# Nanobody design against primosomal replication protein N

An arginine stands out at this site, a long, positively charged side chain on a β-strand surface that also carries acidic, small polar and aliphatic residues. The target is primosomal replication protein N from a Betaproteobacteria bacterium, and the binder is a 113-residue nanobody (VHH). Every structure here is a model, and every statement about binding comes from a calculation on the predicted interface, not from a measurement.

Target sequence: MGPESNSVSLQAVLLSMQSLRYTPGGVAMIDAVLSHRSTQREGGHPRQVELDMSARFADRAAEQLSRTPLGSVLRVQGFLAPRRRGSKSVLLHVTEFQQDPTPASLSGSV

Starting nanobody: QVQLVESGGGLVQPGRSLRLSCAASGYDFSGKTMAWYRQAPGKQRELVASIISSGTPGYADSVKGRFTISRDNGKNTVYLQMNSLKPEDTAVYYCNVVLTDYWGQGTQVTVSS

The two are predicted to dock like this:
């Protein structure tokens, strides 16, 4: 179980990532953009959800991401935080992820 | 029906430029994330550039600084400006509506002396 009341699971395509970098304390970091599309139910009705999310991968997740091809479908777990103190923009902090097999709709197959 | 049509490919010498276009019909791009992929013979299709609905682009490391993706929502068209082309850019280039099975037929880019 992740931290109570701030846990996000998301399936998304890895659209882009910045170069692997390290904090002064030696923590590996990558900032990336993820793209999500799904149909959800809200009030008994289907709702199309499309979003692009700024994400930050740290430590082991950053190192793993650095070896992950763009366009890969990921299942990510993490939490939301302001991009910086006082910001209204949020950033998804990814604590772990797995690469999924590509669904038929993403592979370009018939 | 949704159609994506790529154009602008061709044979060029190294160091030259090409501009690819992807025009859509039957589908409105304006709220969608679009991408260019490429596939060279014997290789897997790879994502080259993406552009989210707000216009923020993303690029593979192999093309950063050389390729520029852009969109014109009024023309329902996405572009890929490819500068300083190298032989390793030789591939069929496809546009795609991300997370859908909407793909174009592709346009061939060949970079050779």
């Amino acid at each position: 179980m992740g931290p109570e009341s701030n846990s996000v699971s998301l399936q998304a395509v890895l659209l882009s990532m910045q170069s692997l970098r390290y904090t002064p304390g030696g923590v590996a970091m990558i900032d990336a953009v993820l793209s999500h599309r799904s149909t959800q139910r809200e009030g008994g009705h289907p709702r199309q959800v499309e979003l692009d999310m700024s994400a930050r991968f740290a430590d082991r997740a950053a190192e793993q991401l650095s070896r992950t091809p763009l366009g890969s479908v990921l299942r990510v777990q993490g939490f939301l935080a302001p991009r910086r103190r006082g910001s209204k923009s949020v950033l998804l902090h990814v604590t772990e992820f797995q690469q999924d097999p590509t669904p038929a709709s993403l592979s370009g197959s018939v | 029906q949704v159609q994506l049509v790529e154009s602008g490919g061709g044979l060029v010498q190294p160091g030259r430029s090409l501009r690819l276009s992807c025009a859509a019909s039957g589908y409105d791009f304006s709220g969608k994330t679009m991408a260019w992929y490429r596939q060279a013979p014997g290789k897997q299709r790879e994502l080259v550039a993406s552009i989210i609905s707000s216009g923020t682009p993303g690029y593979a490391d192999s093309v950063k600084g050389r390729f520029t993706i852009s969109r014109d929502n009024g023309k329902n068209t996405v572009y890929l400006q490819m500068n300083s082309l190298k032989p390793e850019d030789t591939a069929v280039y496809y546009c795609n509506v991300v997370l859908t099975d909407y793909w174009g037929q592709g346009t061939q880019v060949t970079v050779s002396s």

Residues are numbered sequentially along each chain, not by an antibody scheme. Changes are always in the nanobody, and each trial is made on, and compared with, the running best.

In the starting model, CDR1 residue K32 forms a salt bridge with target E50 while lying near the arginine, target R37. Its neighbour T33 rests on target L15 and hydrogen-bonds to target D52. From CDR2, S50 touches target L15 and I52 touches target D52. CDR3 residues V98, L99 and T100 cover target V13, L15, H36 and R37, and framework L47 lies against target L70 and G71.

Trial 1. K32->F/L99->F is predicted to bind far worse. Before the changes, K32 pairs with target E50, and L99 lies across target V13, H36 and R37. The variant has no reliable pose, so its new contacts cannot be read. Phenylalanine cannot form the salt bridge, and it is bulkier than leucine, but this trial does not separate the two effects. The starting design remains the running best.

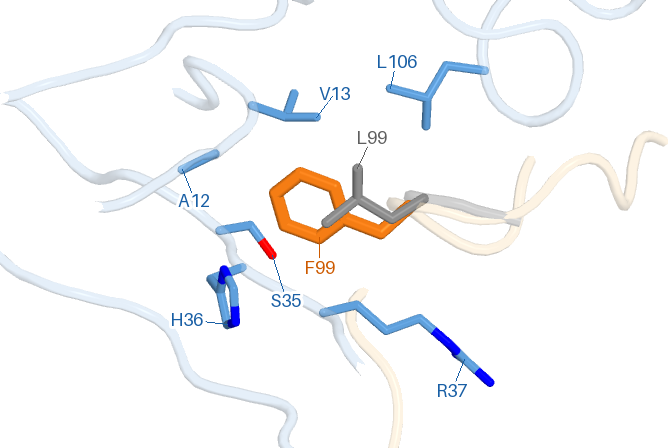
L99->F near target V13, H36 and R37, with the variant laid onto the earlier pose, the old side chain in gray, the new one in orange and target residues in blue. These views use one predicted model apiece and draw its polar contacts as dashes; the text counts only contacts that most of the models share.

Trial 2. V98->L is expected to be a much weaker binder. The CDR3 valine sits against target V13 and L15, and with leucine the model no longer settles on a convincing complex. Both side chains are hydrophobic, so the likely issue is shape: leucine branches one carbon farther from the backbone and may fit this patch poorly. V98 stays.

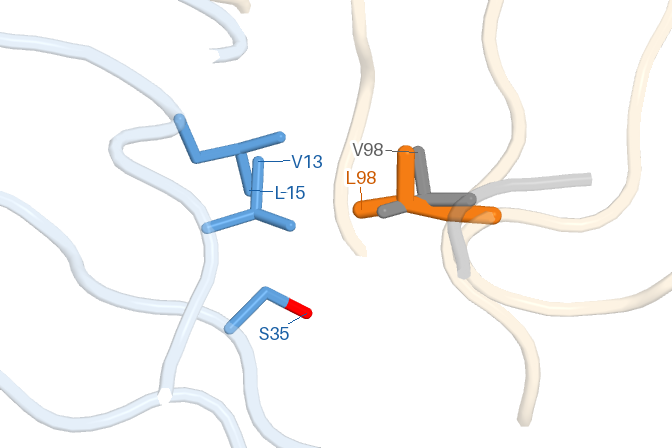
V98->L beside target V13, L15 and S35.

Trial 3. With T33->F, predicted binding is far weaker. Threonine does two jobs at this CDR1 position, touching target L15 and hydrogen-bonding to target D52. The variant cannot be placed with confidence. A plausible reading is that a large ring with no polar group is unsuited to a partly polar spot. The change is dropped.

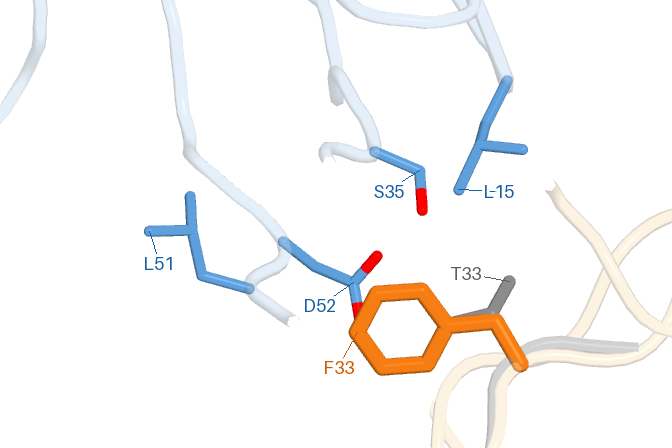
T33->F, laid onto the earlier pose, with target L15, S35 and D52.

Trial 4. Y27->E leaves predicted binding about the same. This CDR1 tyrosine only grazes target R37, and the glutamate makes no lasting contact with the target. An acid might be expected to pair with the arginine, but opposite charges gain little unless they are held close together. The running best keeps Y27.

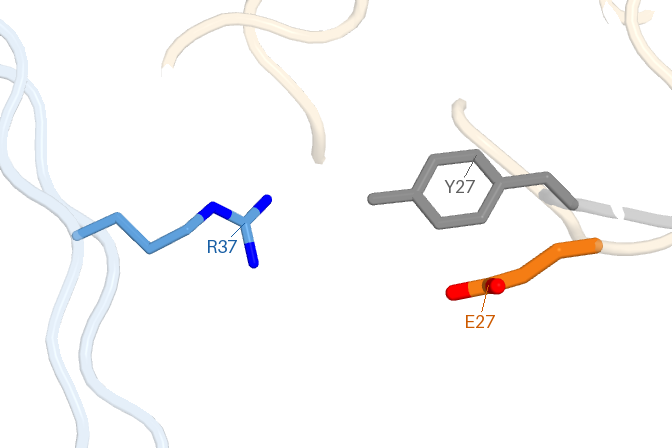
Y27->E and target R37.

Trial 5. G58->Q is strongly disfavored by the calculation. The CDR2 glycine makes only a glancing contact with target S16, yet the variant has no dependable pose. So light a contact does not explain the result. There may be no room for a side chain, or the backbone may need the flexibility of glycine. G58 is retained.

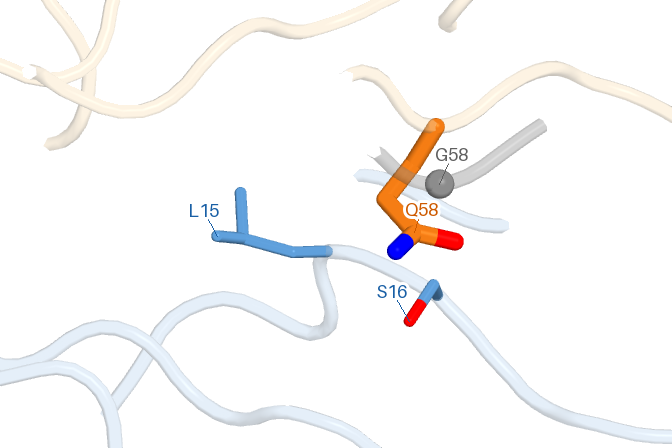
G58->Q near target L15 and S16.

Trial 6. Y27->S is predicted to bind about as well as the running best. The marginal contact with target R37 disappears, and serine finds no steady partner. Since aromatic, acidic and small polar side chains all give similar results, position 27 appears to contribute little to the interface. The change is not carried forward.

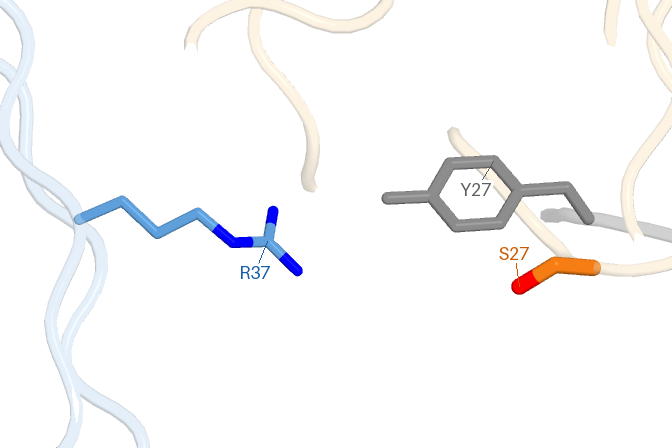
Y27->S shown with target R37.

Trial 7. V98->F/L99->N makes no clear difference to predicted binding. F98 keeps the valine's contacts with target V13 and L15 and extends to target S35. N99 still touches target V13, gives up target H36 and R37, and hydrogen-bonds to the backbone of target S35. Framework R45 also gains a contact with target G108. Against this, K32 no longer lies on target E50, and both T33 and I52 lose their hold on target D52. Gains around CDR3 may be offset by losses in the other loops. The pair is not kept, though it shows that a large residue at 98 can be accommodated in this combination.

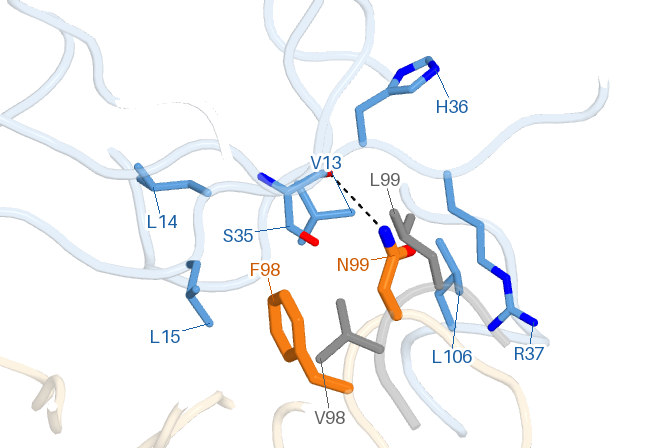
V98->F/L99->N against target V13, L15, S35, H36 and R37.

Trial 8. K32->F, on its own, is predicted to bind much worse. The lysine lies along target E50 and forms a salt bridge with it, and the phenylalanine variant yields no trustworthy pose. In this background, losing the charge pair seems to outweigh any relief from removing a positive charge near target R37. This change alone is enough to give a drop like that of trial 1, so the effect of L99->F remains unknown. K32 stays.

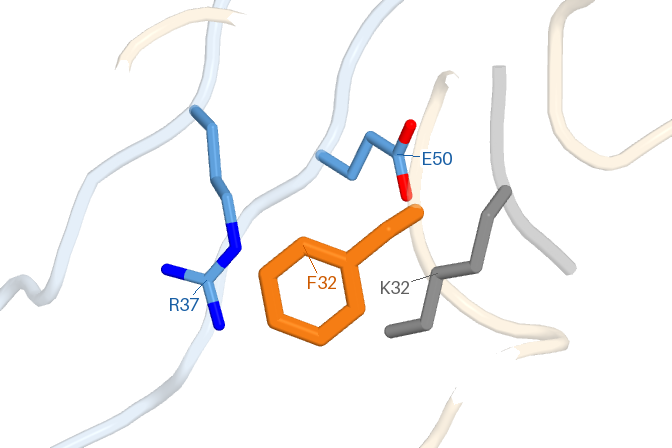
K32->F with target R37 and E50.

Trial 9. L99->N is expected to be a stronger binder. Leucine lies against target V13, H36 and R37. Asparagine keeps the contact with R37 and hydrogen-bonds to both the backbone and the side chain of target S35. Its amide can donate and accept hydrogen bonds, which probably suits this polar stretch of strand better than a hydrocarbon does. The comparison with trial 7 suggests that V98->F masked the benefit there. L99->N enters the running best.

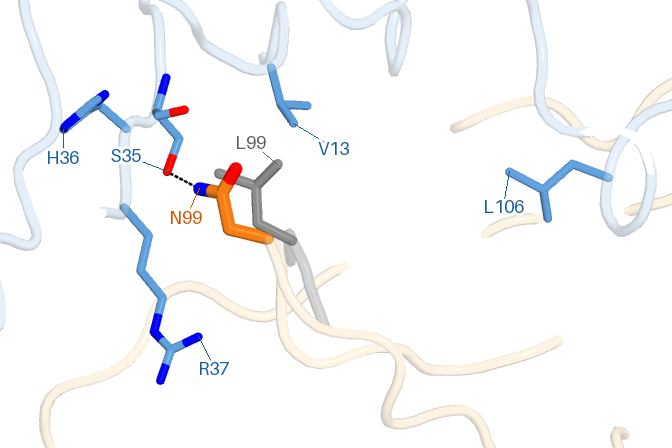
L99->N among target V13, S35, H36 and R37.

Trial 10. T33->D is favored by the calculation. Aspartate preserves the contact with target L15 and trades the hydrogen bond to target D52 for one to target S35. It also brings a negative charge close to D52, and binder T100 loses its contact with target R37. The gain despite these apparent costs suggests that the serine hydroxyl, now engaged from both CDR1 and CDR3, is a valuable partner. The running best now carries D33 and N99.

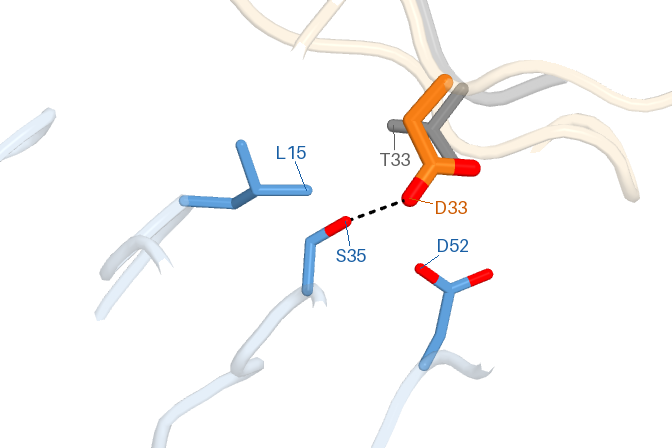
T33->D with target L15, S35 and D52.

Trial 11. For S53->Y/Y59->P, predicted binding is much weaker. Both CDR2 residues lie at the margin of the interface, S53 brushing target D52 and Y59 brushing target L70. No credible pose emerges for the variant, and those faint contacts do not account for the loss. Tyrosine adds considerable bulk, while proline restricts the backbone and removes an amide hydrogen, so either could be responsible. Neither is kept.

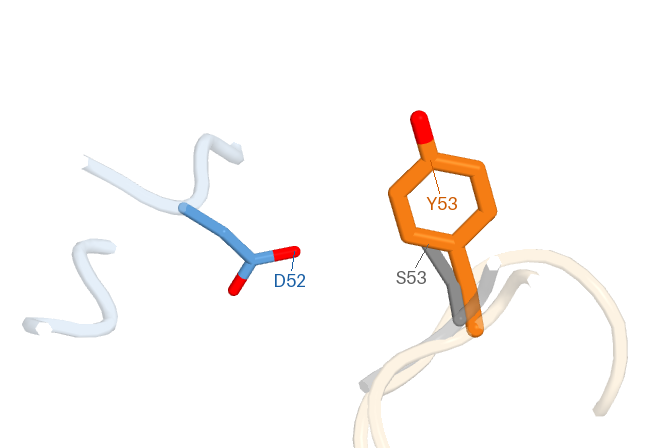
S53->Y near target D52, with the variant laid onto the earlier pose.

Trial 12. T56->S is neutral in the calculation. Neither side chain makes a persistent contact with the target from this CDR2 position. Removing a methyl group while keeping the hydroxyl is a small alteration, and it apparently goes unnoticed at the interface. The running best keeps T56.

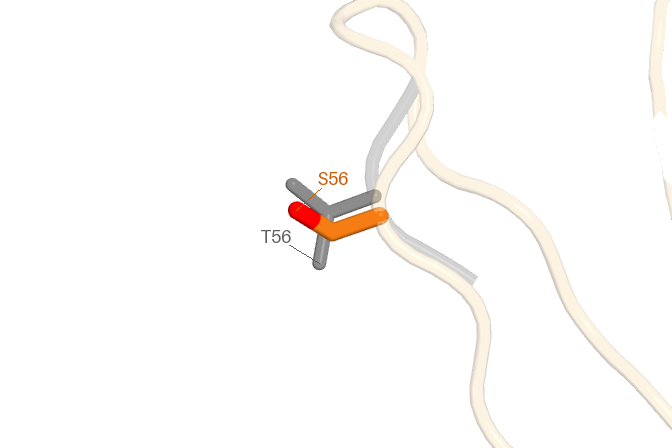
T56->S, with no target residue close enough to be drawn.

Trial 13. S50->V is predicted to bind far worse. In the running best, this CDR2 serine touches target L15 and hydrogen-bonds to its backbone. The model cannot place the valine variant reliably. Valine might seem a natural neighbour for leucine, but it has no hydroxyl and takes up more space, which probably matters so close to the target's main chain. S50 stays.

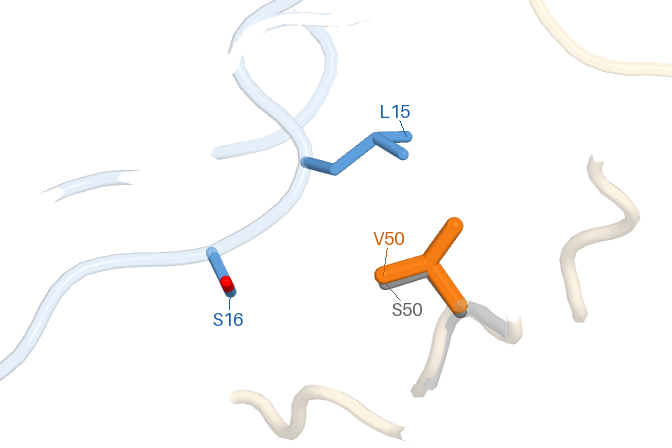
S50->V, laid onto the earlier pose, beside target L15 and S16.

Trial 14. K32->F/I52->L is expected to bind about as well as the running best. F32 gives up the salt bridge with target E50 and lies against target R37, where an aromatic ring can interact favorably with the arginine. L52 keeps the contact with target D52 and adds one with target V33. The contrast with trial 8 is instructive: the same phenylalanine is tolerated here, perhaps because D33 and N99 now anchor the complex, or because L52 compensates. The pair is not carried forward.

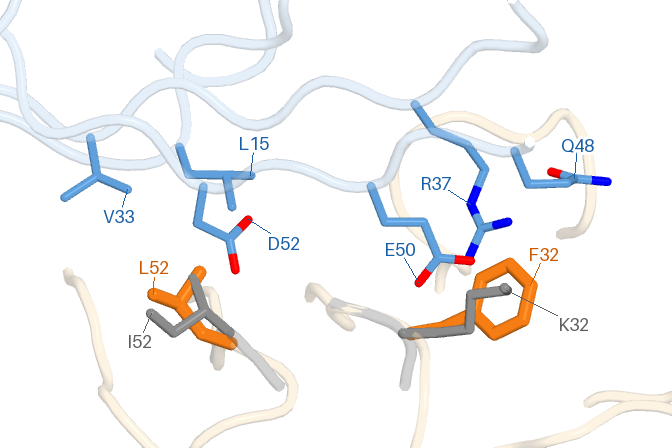
K32->F/I52->L with target V33, R37, E50 and D52.

Trial 15. V98->I is expected to be a weaker binder. Isoleucine touches the same target residues as valine, V13 and L15, so the contacts do not explain the decline. Leucine also fares poorly here, while phenylalanine is tolerated alongside N99, which points to detailed fit more than to a simple size limit. V98 is retained.

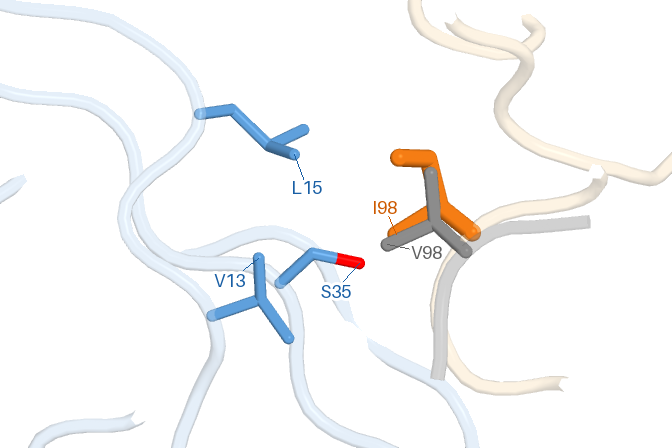
V98->I next to target V13, L15 and S35.

Trial 16. K32->R/Y102->W is predicted to bind better. R32 keeps the salt bridge with target E50, and its side chain now lies against target R37 instead of along E50. Arginines can stack despite their like charges, especially with an acid nearby. At CDR3 position 102, neither tyrosine nor tryptophan has a steady contact with the target. The contacts make R32 the more obvious explanation, but W102 could act through loop shape, and neither change is tested alone. Both join the running best.

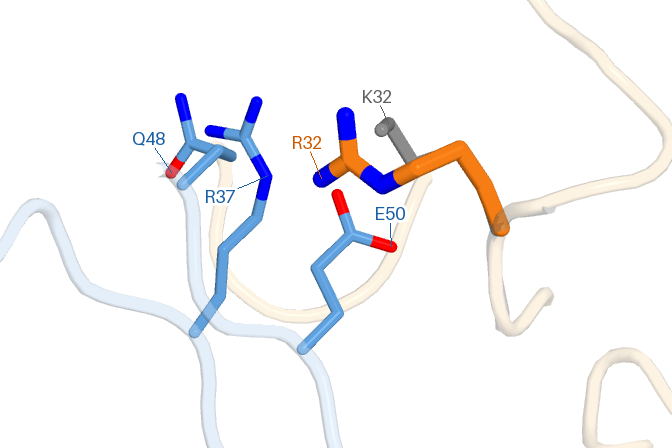
K32->R with target R37, Q48 and E50.

Trial 17. With R32->F/N99->M, predicted binding is weaker. F32 still rests on target R37 but has no salt bridge with target E50. M99 touches target Q11, A12 and R37 and loses the hydrogen bonds to target S35. Elsewhere, the backbone of binder G31 gains a hydrogen bond to target R37, and D33 comes away from target L15. The new contacts apparently do not repay the lost polar ones, although the cost cannot be divided between the two changes. Neither is kept.

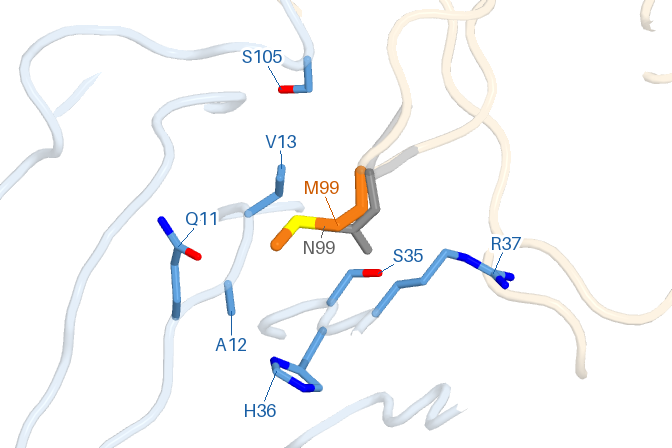
N99->M among target Q11, A12, S35 and R37.

The best design overall is the one from trial 16, which differs from the start by K32->R/T33->D/L99->N/Y102->W. It is predicted to bind far better than the starting nanobody, and its interface is modelled with confidence.

Final nanobody: QVQLVESGGGLVQPGRSLRLSCAASGYDFSGRDMAWYRQAPGKQRELVASIISSGTPGYADSVKGRFTISRDNGKNTVYLQMNSLKPEDTAVYYCNVVNTDWWGQGTQVTVSS

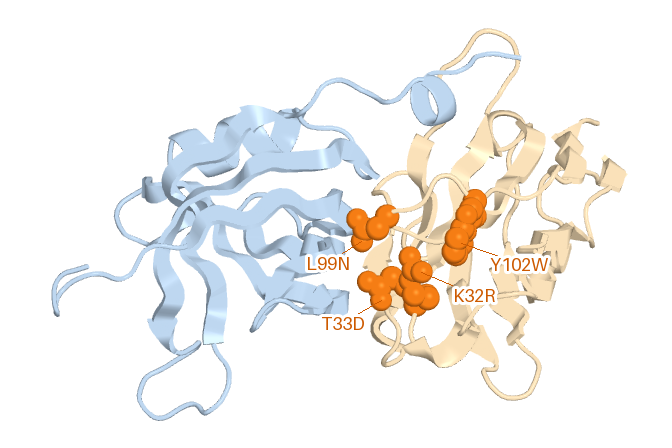
The whole final complex, with the target in pale blue, the nanobody in pale orange and the side chains that differ from the start as orange spheres.

For this target, the predictions favor short polar side chains around target S35: asparagine at binder position 99 and aspartate at 33, each an improvement as a single change. At binder 32 they favor a long basic side chain that reaches target E50, with arginine, introduced together with W102, also lying against target R37. Target V13 and L15 are best covered by valine at binder 98, and the backbone of L15 by the hydroxyl of binder S50. Binder I52 sits on target D52. The framework completes the modelled interface, with binder L47 on target L70 and G71, binder Y37 and W103 on target L106, and binder R45 hydrogen-bonded to the backbone of target S105, though no trial changes these residues.

The predictions argue against phenylalanine at binder 33, valine at 50, glutamine at 58, leucine or isoleucine at 98, and the pair S53->Y/Y59->P. Phenylalanine at 32 depends on its context and is never part of an improvement, while the changes tried at 27 and 56 make little difference. Overall, the calculation favors well-placed hydrogen bonds and a preserved salt bridge over added hydrophobic bulk.